Side-chain swaps in an antibody Fv against a Campylobacterales peptidoglycan binding-like domain-containing protein

The starting design is an Fv with a heavy chain (HC) and a light chain (LC): VH: EVQLVESGGGLVQPGGSLRLSCAASGFTISDFYMSWVRQAPGKGLEWVSLISQKGKTYYADSVKGRFIISRDNSKNTLYLQMNSLRAEDTAVYYCARSLVWPILRVWGQGTTVTVSS VL: DIQLTQSPSFLSASVGDRVTITCRASQGEGYRPAWYQQKPGKAPKLLIYGVSYLASGVPSRFSGSGSGTEFKLTISSLQPEDFATYYCQQGDSPSNSTFGQGTRLEIK

It is modelled against this target sequence, possibly one domain of the full protein: MKQREAKVSFQALSMGESGTMVYIVQKILNTIGYELKEDGIFSFKTQKAVKEFQETKDTLLVDGIVGYKTMKAIDEMSSISQIDK

This is the structural model for those sequences.
């Protein structure tokens, strides 16, 4: 029996996109403290916050795009930020 | 418990040097922006310096070229090397922690630096 | 460079009063405005961040508002423990931060 590797599919989010996943990213970034409008629209303010977050991590490209690595790092920092409250 | 404790303040003559330390406990300093903020006697708050999670450093114009911010992650300690001190550097020096810059959520108690002849 | 000017610099008020302190940036728009309370001999304490969000443990009588270059801190019903100096703060990037000159709030 062949063991199937778990596959995580994540559609990258970037400027000009909208929808539920953009809303979720904005909400999690706001948990960290980025103060975005939670409107589900990936605007310049959302891109700026993503770039600022990416700048804090050695392992992330500063491209303003929420790919898998960026989303994982945001989620991880969201947990740490609960302590910062 | 999250805590910042500054030390190393004292009396120093103009032109002298002094190194401040800020010992952090309850968190890892490399996960946050770490900053120095000072307050001259009877005056307001003045941002001095910042070190990012990646170790990138930034300075207010008033101290650039004279002060060096650094950290030792193995000791979980932030430093401020102050060189060519002037009377106007006389202040209480606070270290502070920020997750999303420039919001300073955690502050130390401060250490006093007096630059006088 | 952005300068932040607080208005008023000094305020005398009675317990129970409504108090408003204004912070204005001299040029451009600052971002992530925050407010700090400082009592004599103590470190500053974060009150408000991101225009209007209360920091943990801050009483609901404190509120923040504003947009553009002007931000306000309001205390809806002043209490004895609120007599302190208040500072606004804004930043532009990871490379800088600026504080207002402070507003000293004293009992009338």
């Amino acid at each position: 029996m062949k063991q199937r590797e778990a596959k995580v599919s994540f559609q990258a989010l970037s400027m000009g996109e909208s929808g539920t996943m953009v809303y979720i990213v904005q909400k999690i970034l706001n948990t960290i403290g980025y103060e975005l409008k939670e409107d589900g629209i990936f605007s310049f303010k959302t891109q700026k916050a993503v770039k600022e977050f990416q700048e804090t991590k050695d392992t992330l490209l500063v491209d303003g795009i929420v790919g898998y690595k960026t989303m994982k790092a945001i989620d991880e920092m969201s947990s740490i930020s609960q302590i910062d409250k | 418990e999250v805590q910042l404790v500054e030390s190393g303040g004292g009396l120093v003559q103009p032109g002298g040097s002094l190194r401040l330390s800020c010992a952090a406990s309850g968190f890892t300093i490399s996960d946050f922006y770490m900053s120095w903020v000072r307050q001259a006697p009877g005056k307001g708050l003045e941002w001095v310096s910042l070190i990012s999670q990646k170790g990138k450093t930034y300075y207010a114009d008033s101290v650039k070229g004279r002060f060096i911010i650094s950290r030792d992650n193995s000791k979980n300690t932030l430093y401020l090397q102050m060189n060519s001190l002037r009377a106007e550097d006389t202040a209480v020096y606070y270290c502070a922690r920020s997750l999303v810059w420039p919001i300073l959520r955690v502050w130390g108690q401060g250490t006093t630096v007096t630059v006088s002849s | 460079d952005i300068q932040l000017t607080q208005s008023p610099s000094f305020l005398s008020a009675s317990v129970g009063d409504r108090v408003t302190i204004t912070c204005r940036a001299s040029q451009g728009e600052g971002y992530r405005p925050a407010w700090y309370q400082q009592k004599p001999g103590k470190a500053p304490k974060l009150l408000i961040y991101g225009v209007s969000y209360l920091a943990s443990g801050v009483p609901s009588r404190f509120s923040g508002s504003g947009s553009g270059t002007e931000f306000k801190l309001t205390i809806s019903s002043l209490q004895p423990e609120d007599f302190a100096t208040y500072y606004c703060q804004q930043g532009d990037s990871p490379s800088n931060s600026t504080f207002g000159q402070g507003t000293r709030l004293e009992i009338k």

Structures and outcomes alike are computed, not measured, with every effect judged from a predicted interface. Binder residues carry HC or LC and are numbered sequentially along each chain; all other residues are the target's.

At the start, CDR-H3 lays HC L99 against I32, M77, S81 and D84, and HC V100 against I32, G33 and Y34. HC R97 and HC R105 form salt bridges with D84, and LC R32 pairs with E52. HC Y33, HC Q53 and HC K54 gather around T56, while LC G50 and LC Y53 meet the target loop at E35.

The first candidate, HC F32L with LC Y31M/Y53F, ranks far worse than the start. LC Y53 rests on E35, while HC F32 only grazes I80 and D84, and LC Y31 grazes K48 and E52. The variant has no reliable pose, and these modest contacts do not explain so large a drop.

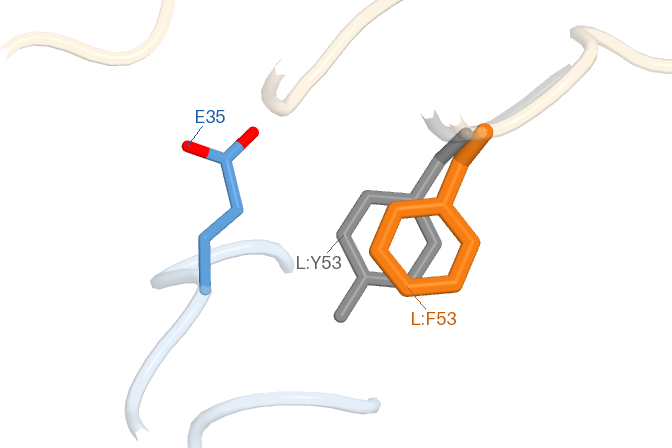
LC Y53F is overlaid on the earlier pose beside target E35, with the old side chain gray, the new one orange and the target blue. Here and below, any dashes link polar atoms that lie close in one sampled model; only those that persist from model to model count as bonds in the text.

LC G50E, alone, is predicted to be highly damaging. This CDR-L2 glycine hydrogen-bonds to E35 through its backbone, and with glutamate there the complex cannot be placed with confidence. A side chain may crowd the close approach, and an acid beside E35 could add repulsion.

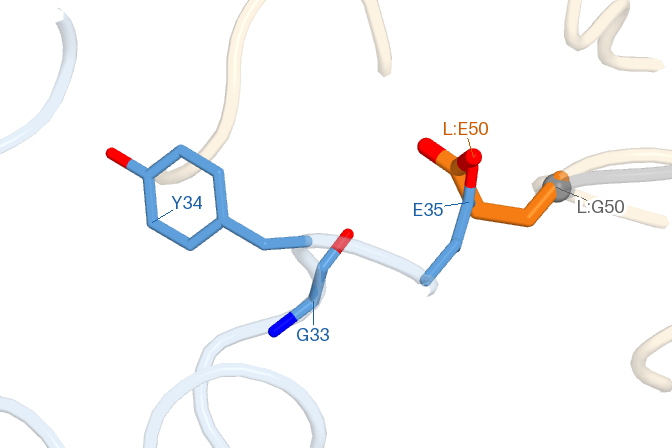
LC G50E is shown on the earlier pose with target G33, Y34 and E35.

HC Q53Y gives a much poorer predicted binder. The CDR-H2 glutamine lies against T56 at the end of a target helix, and no dependable pose emerges with tyrosine. A rigid ring may fit poorly where a slimmer, flexible side chain sits.

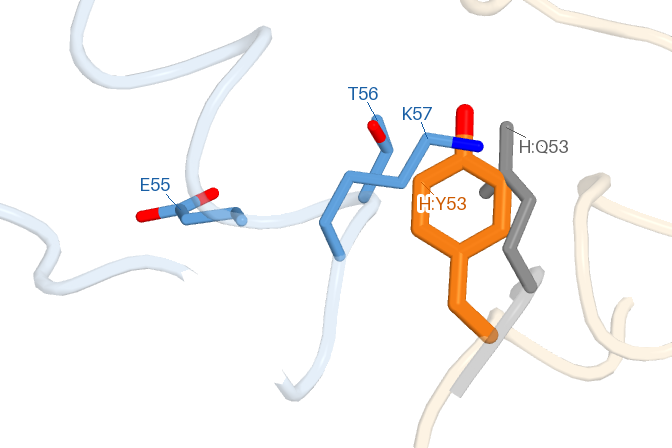
HC Q53Y appears beside target E55, T56 and K57.

With LC G50F, the Fv is expected to be a much weaker binder. The backbone hydrogen bond to E35 again gives way to an uncertain pose. Since an uncharged ring fares badly just as an acid does, limited room or a need for glycine's backbone freedom is a likelier explanation than charge alone.

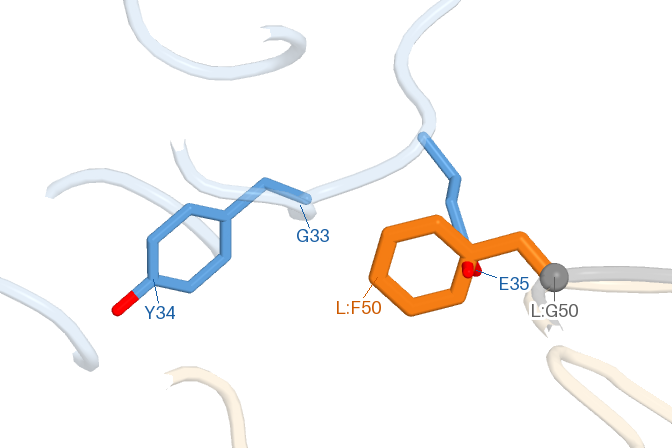
LC G50F is laid onto the earlier pose near target G33, Y34 and E35.

Combining HC Q53Y with LC R32D/D92E ranks far worse. LC R32, in CDR-L1, leans on Y34 and pairs with E52, so aspartate would set acid against acid. LC D92 has no consistent target contact. The new pose is unreliable, and because HC Q53Y is already damaging alone, the cost of the charge reversal cannot be separated out.

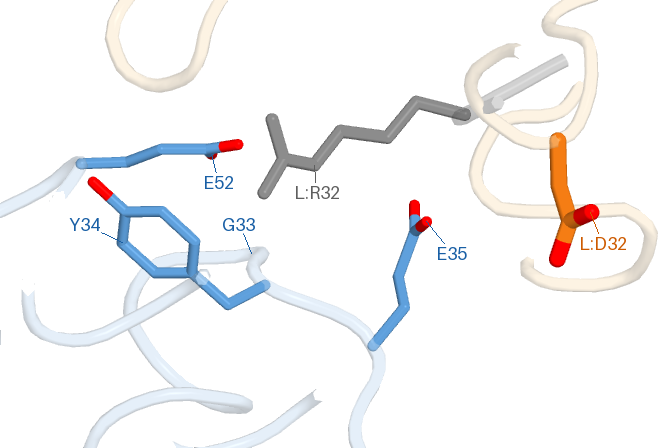
LC R32D is overlaid on the earlier pose with target G33, Y34, E35 and E52.

LC Y53R, alone, is predicted to be highly advantageous and becomes the working design. Where the CDR-L2 tyrosine rests on E35, arginine lies along N30 and reaches E38 for a salt bridge. A long, positive side chain plausibly suits this acidic loop. Elsewhere, HC F32 gains M77, HC I103 gains G33, and HC R105 hydrogen-bonds to the T31 backbone, while HC K54 loses its packing with E55 and T56, and HC L99 leaves D84. The gain belongs to this swap, though perhaps not to its salt bridge alone.

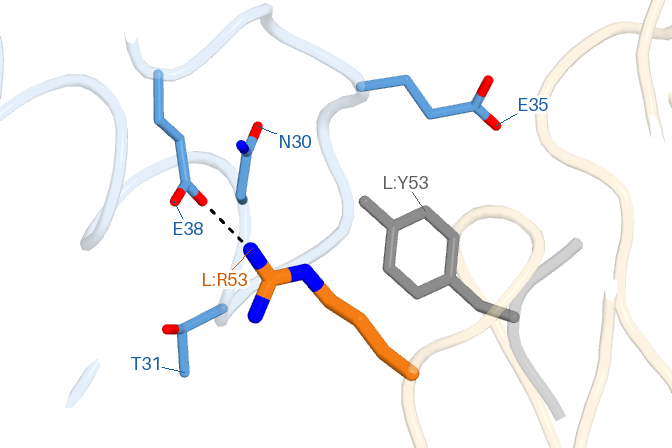
LC Y53R is shown among target N30, T31, E35 and E38.

HC I103L with LC Y49K/G50N is a much poorer predicted binder than the new working design. HC I103 and the framework residue LC Y49 both touch G33, and the tyrosine also lies against T31 and hydrogen-bonds to its backbone. No trustworthy pose remains. LC G50 only brushes E35 in the working design, but the earlier single swaps make its replacement a suspect.

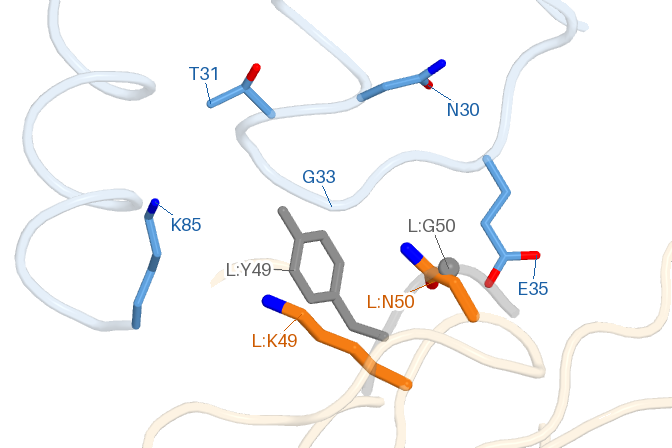
LC Y49K/G50N appears with target N30, T31, G33, E35 and K85.

HC R105N with LC Y49H/V51N is predicted to be tolerated, ranking about level, and is not carried forward. The pose shifts. LC H49 leaves T31 and G33 to touch I83 and hydrogen-bond to D84, HC N105 gives up the T31 backbone and merely grazes I83, and LC N51 has no lasting contact. HC F32 trades I80 for S81, and LC G50 regains its bond to E35, while LC R53 loses its bridge to E38. The new contacts apparently offset the lost ones.

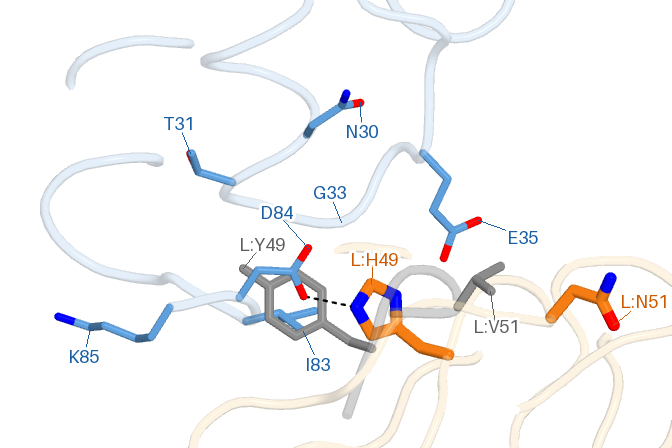
LC Y49H/V51N is drawn with target residues including T31, G33, E35, I83 and D84.

The candidate carrying HC R97W and LC R32D/Y49M ranks far worse. HC R97 has no stable contact in the working design, whereas LC R32 touches E35 and pairs with E52. Aspartate would oppose those acids, and methionine lacks the hydroxyl that LC Y49 can offer T31. Without a credible pose, the blame cannot be divided.

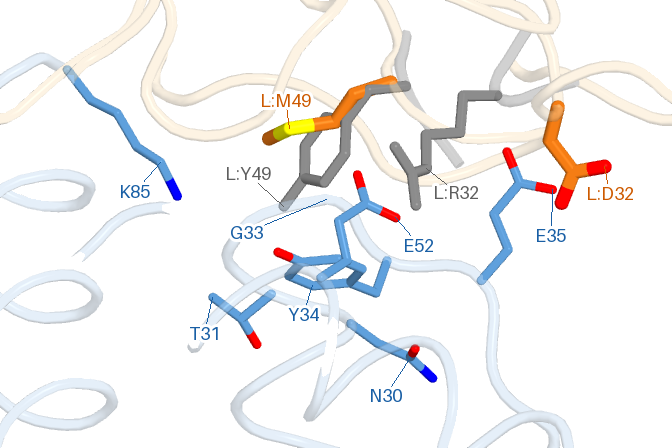
LC R32D/Y49M is set on the earlier pose near target T31, G33, Y34, E35 and E52.

HC F32W with LC R32I/Y49R is expected to be a much weaker binder. The swaps enlarge the ring that sits on M77 and I80, remove the charge facing E52, and replace the tyrosine lying on T31 and G33. Any of these could matter, and the resulting pose is too uncertain to say which.

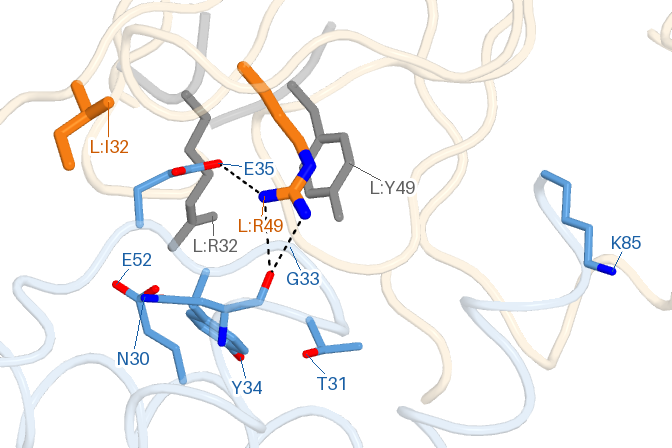
LC R32I/Y49R is shown near target T31, G33, Y34, E35 and E52.

Together, HC F32Y/R105N and LC R32N are predicted to be very damaging. No convincing pose is found. HC R105N, which alters the partner of the T31 backbone, is tolerated in another combination. Suspicion therefore leans toward the hydroxyl added near nonpolar M77 and I80, or toward LC N32, which is short and cannot form a salt bridge with E52.

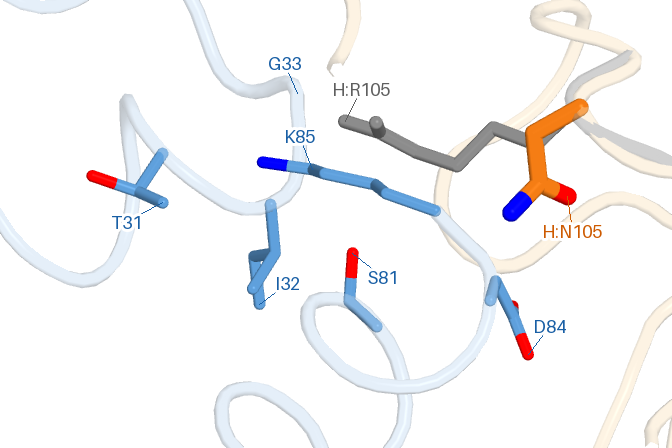
HC R105N is overlaid on the earlier pose with target T31, I32, G33, S81, D84 and K85.

HC V106K with LC R32H/V51R ranks far worse. Both valines only skim the target, whereas HC K106 lies against D84 and hydrogen-bonds to its backbone, and LC R51 pairs with E35. HC R105 also gains a bridge to D84. However, LC H32 touches Y34 without pairing with E52, HC F32 leaves M77, and both HC R105 and LC Y49 lose their bonds to the T31 backbone. Added charge pairs seem unable to make up for these losses.

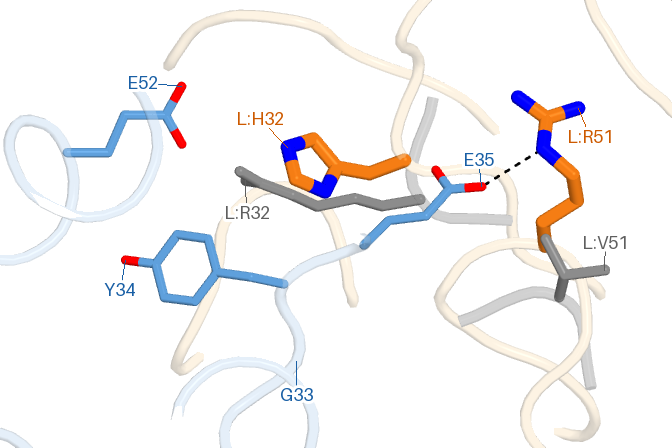
LC R32H/V51R appears beside target G33, Y34, E35 and E52.

HC V100I with LC P33R/S97N is a better predicted binder and becomes the working design. HC I100 keeps the valine's contacts with I32, G33 and Y34, using a slightly larger nonpolar side chain. Where LC P33 scarcely reaches E35, LC R33 forms both a salt bridge and a backbone hydrogen bond with it; unlike proline, arginine has a charge and a backbone NH to offer. LC N97, like the serine before it, makes no regular contact. HC W101 gains a hydrogen bond to E52, and LC R53 bonds to the N30 backbone and touches T31, while HC F32 loses M77 and HC L99 loses I32. LC P33R looks the likeliest contributor, but no candidate isolates it.

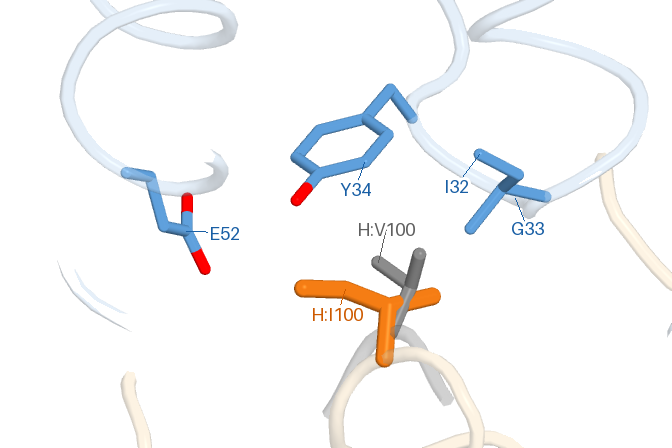
HC V100I is shown with target I32, G33, Y34 and E52.

HC Y33L with LC R32D/R33G is expected to be a far weaker binder than this working design. It removes the ring resting on T56 and the CDR-L1 arginines paired with E52 and E35, leaving no reliable pose. Stripping positive charge from this loop and adding an acid probably makes it a poor match for the acidic surface opposite.

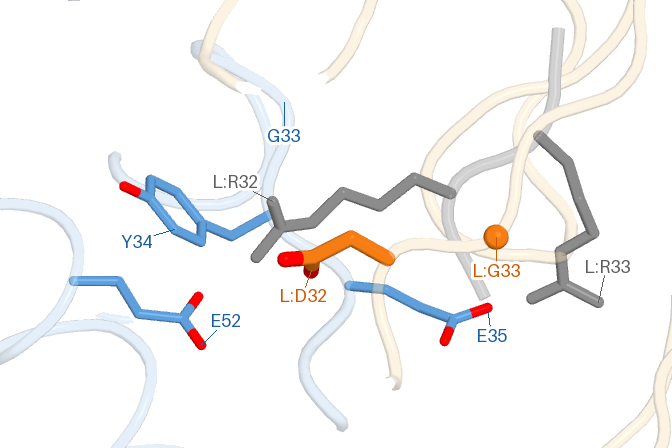
LC R32D/R33G is laid onto the earlier pose beside target G33, Y34, E35 and E52.

HC I100V/P102T with LC Y31F ranks much worse. The restored HC V100 keeps Y34 but not I32 or G33, and HC position 102 has no persistent contact before or after. LC F31 picks up K45 and HC L99 regains I32, but the hydrogen bonds from HC W101 to E52 and from LC Y49 to T31 disappear. Since valine covers the whole patch in earlier designs, losing the proline may be reshaping CDR-H3, though that swap is never tested alone.

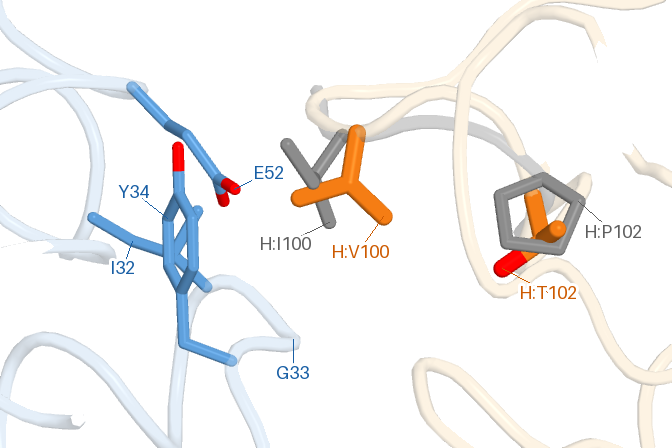
HC I100V/P102T is drawn with target I32, G33, Y34 and E52.

The best design overall carries HC V100I and LC P33R/Y53R/S97N. It has a confidently predicted interface and is expected to be a much stronger binder than the start.

Its sequence is: VH: EVQLVESGGGLVQPGGSLRLSCAASGFTISDFYMSWVRQAPGKGLEWVSLISQKGKTYYADSVKGRFIISRDNSKNTLYLQMNSLRAEDTAVYYCARSLIWPILRVWGQGTTVTVSS VL: DIQLTQSPSFLSASVGDRVTITCRASQGEGYRRAWYQQKPGKAPKLLIYGVSRLASGVPSRFSGSGSGTEFKLTISSLQPEDFATYYCQQGDSPSNNTFGQGTRLEIK

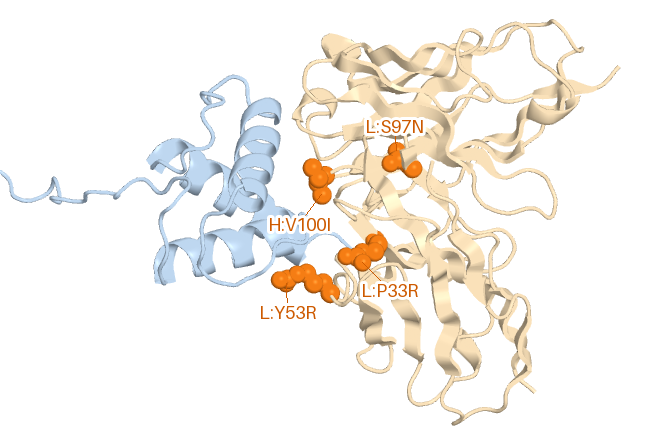
The whole final complex shows the target in pale blue, the binder in pale orange and the side chains that differ from the start as orange spheres.

The predictions favor long, positive side chains placed to meet this target's acids: LC R53 at E38, LC R33 at E35, LC R32 at E52 and HC R97 at D84. Only the benefit of LC R53 is shown by a single swap. Every candidate replacing LC R32 ranks far worse, though always alongside other swaps. The favored design also sets nonpolar HC I100 on I32, G33 and Y34, HC L99 on M77 and S81, and HC F32 on I80. LC Y49 and HC R105 hydrogen-bond to the T31 backbone, although a shifted pose tolerates their joint replacement, and HC W101 bonds to E52. The predictions favor keeping LC G50 as glycine and, less certainly, HC P102 as proline. They argue against tyrosine in place of HC Q53, acids facing E35 or E52, and extra positive charge that comes at the expense of the E52 and T31 contacts.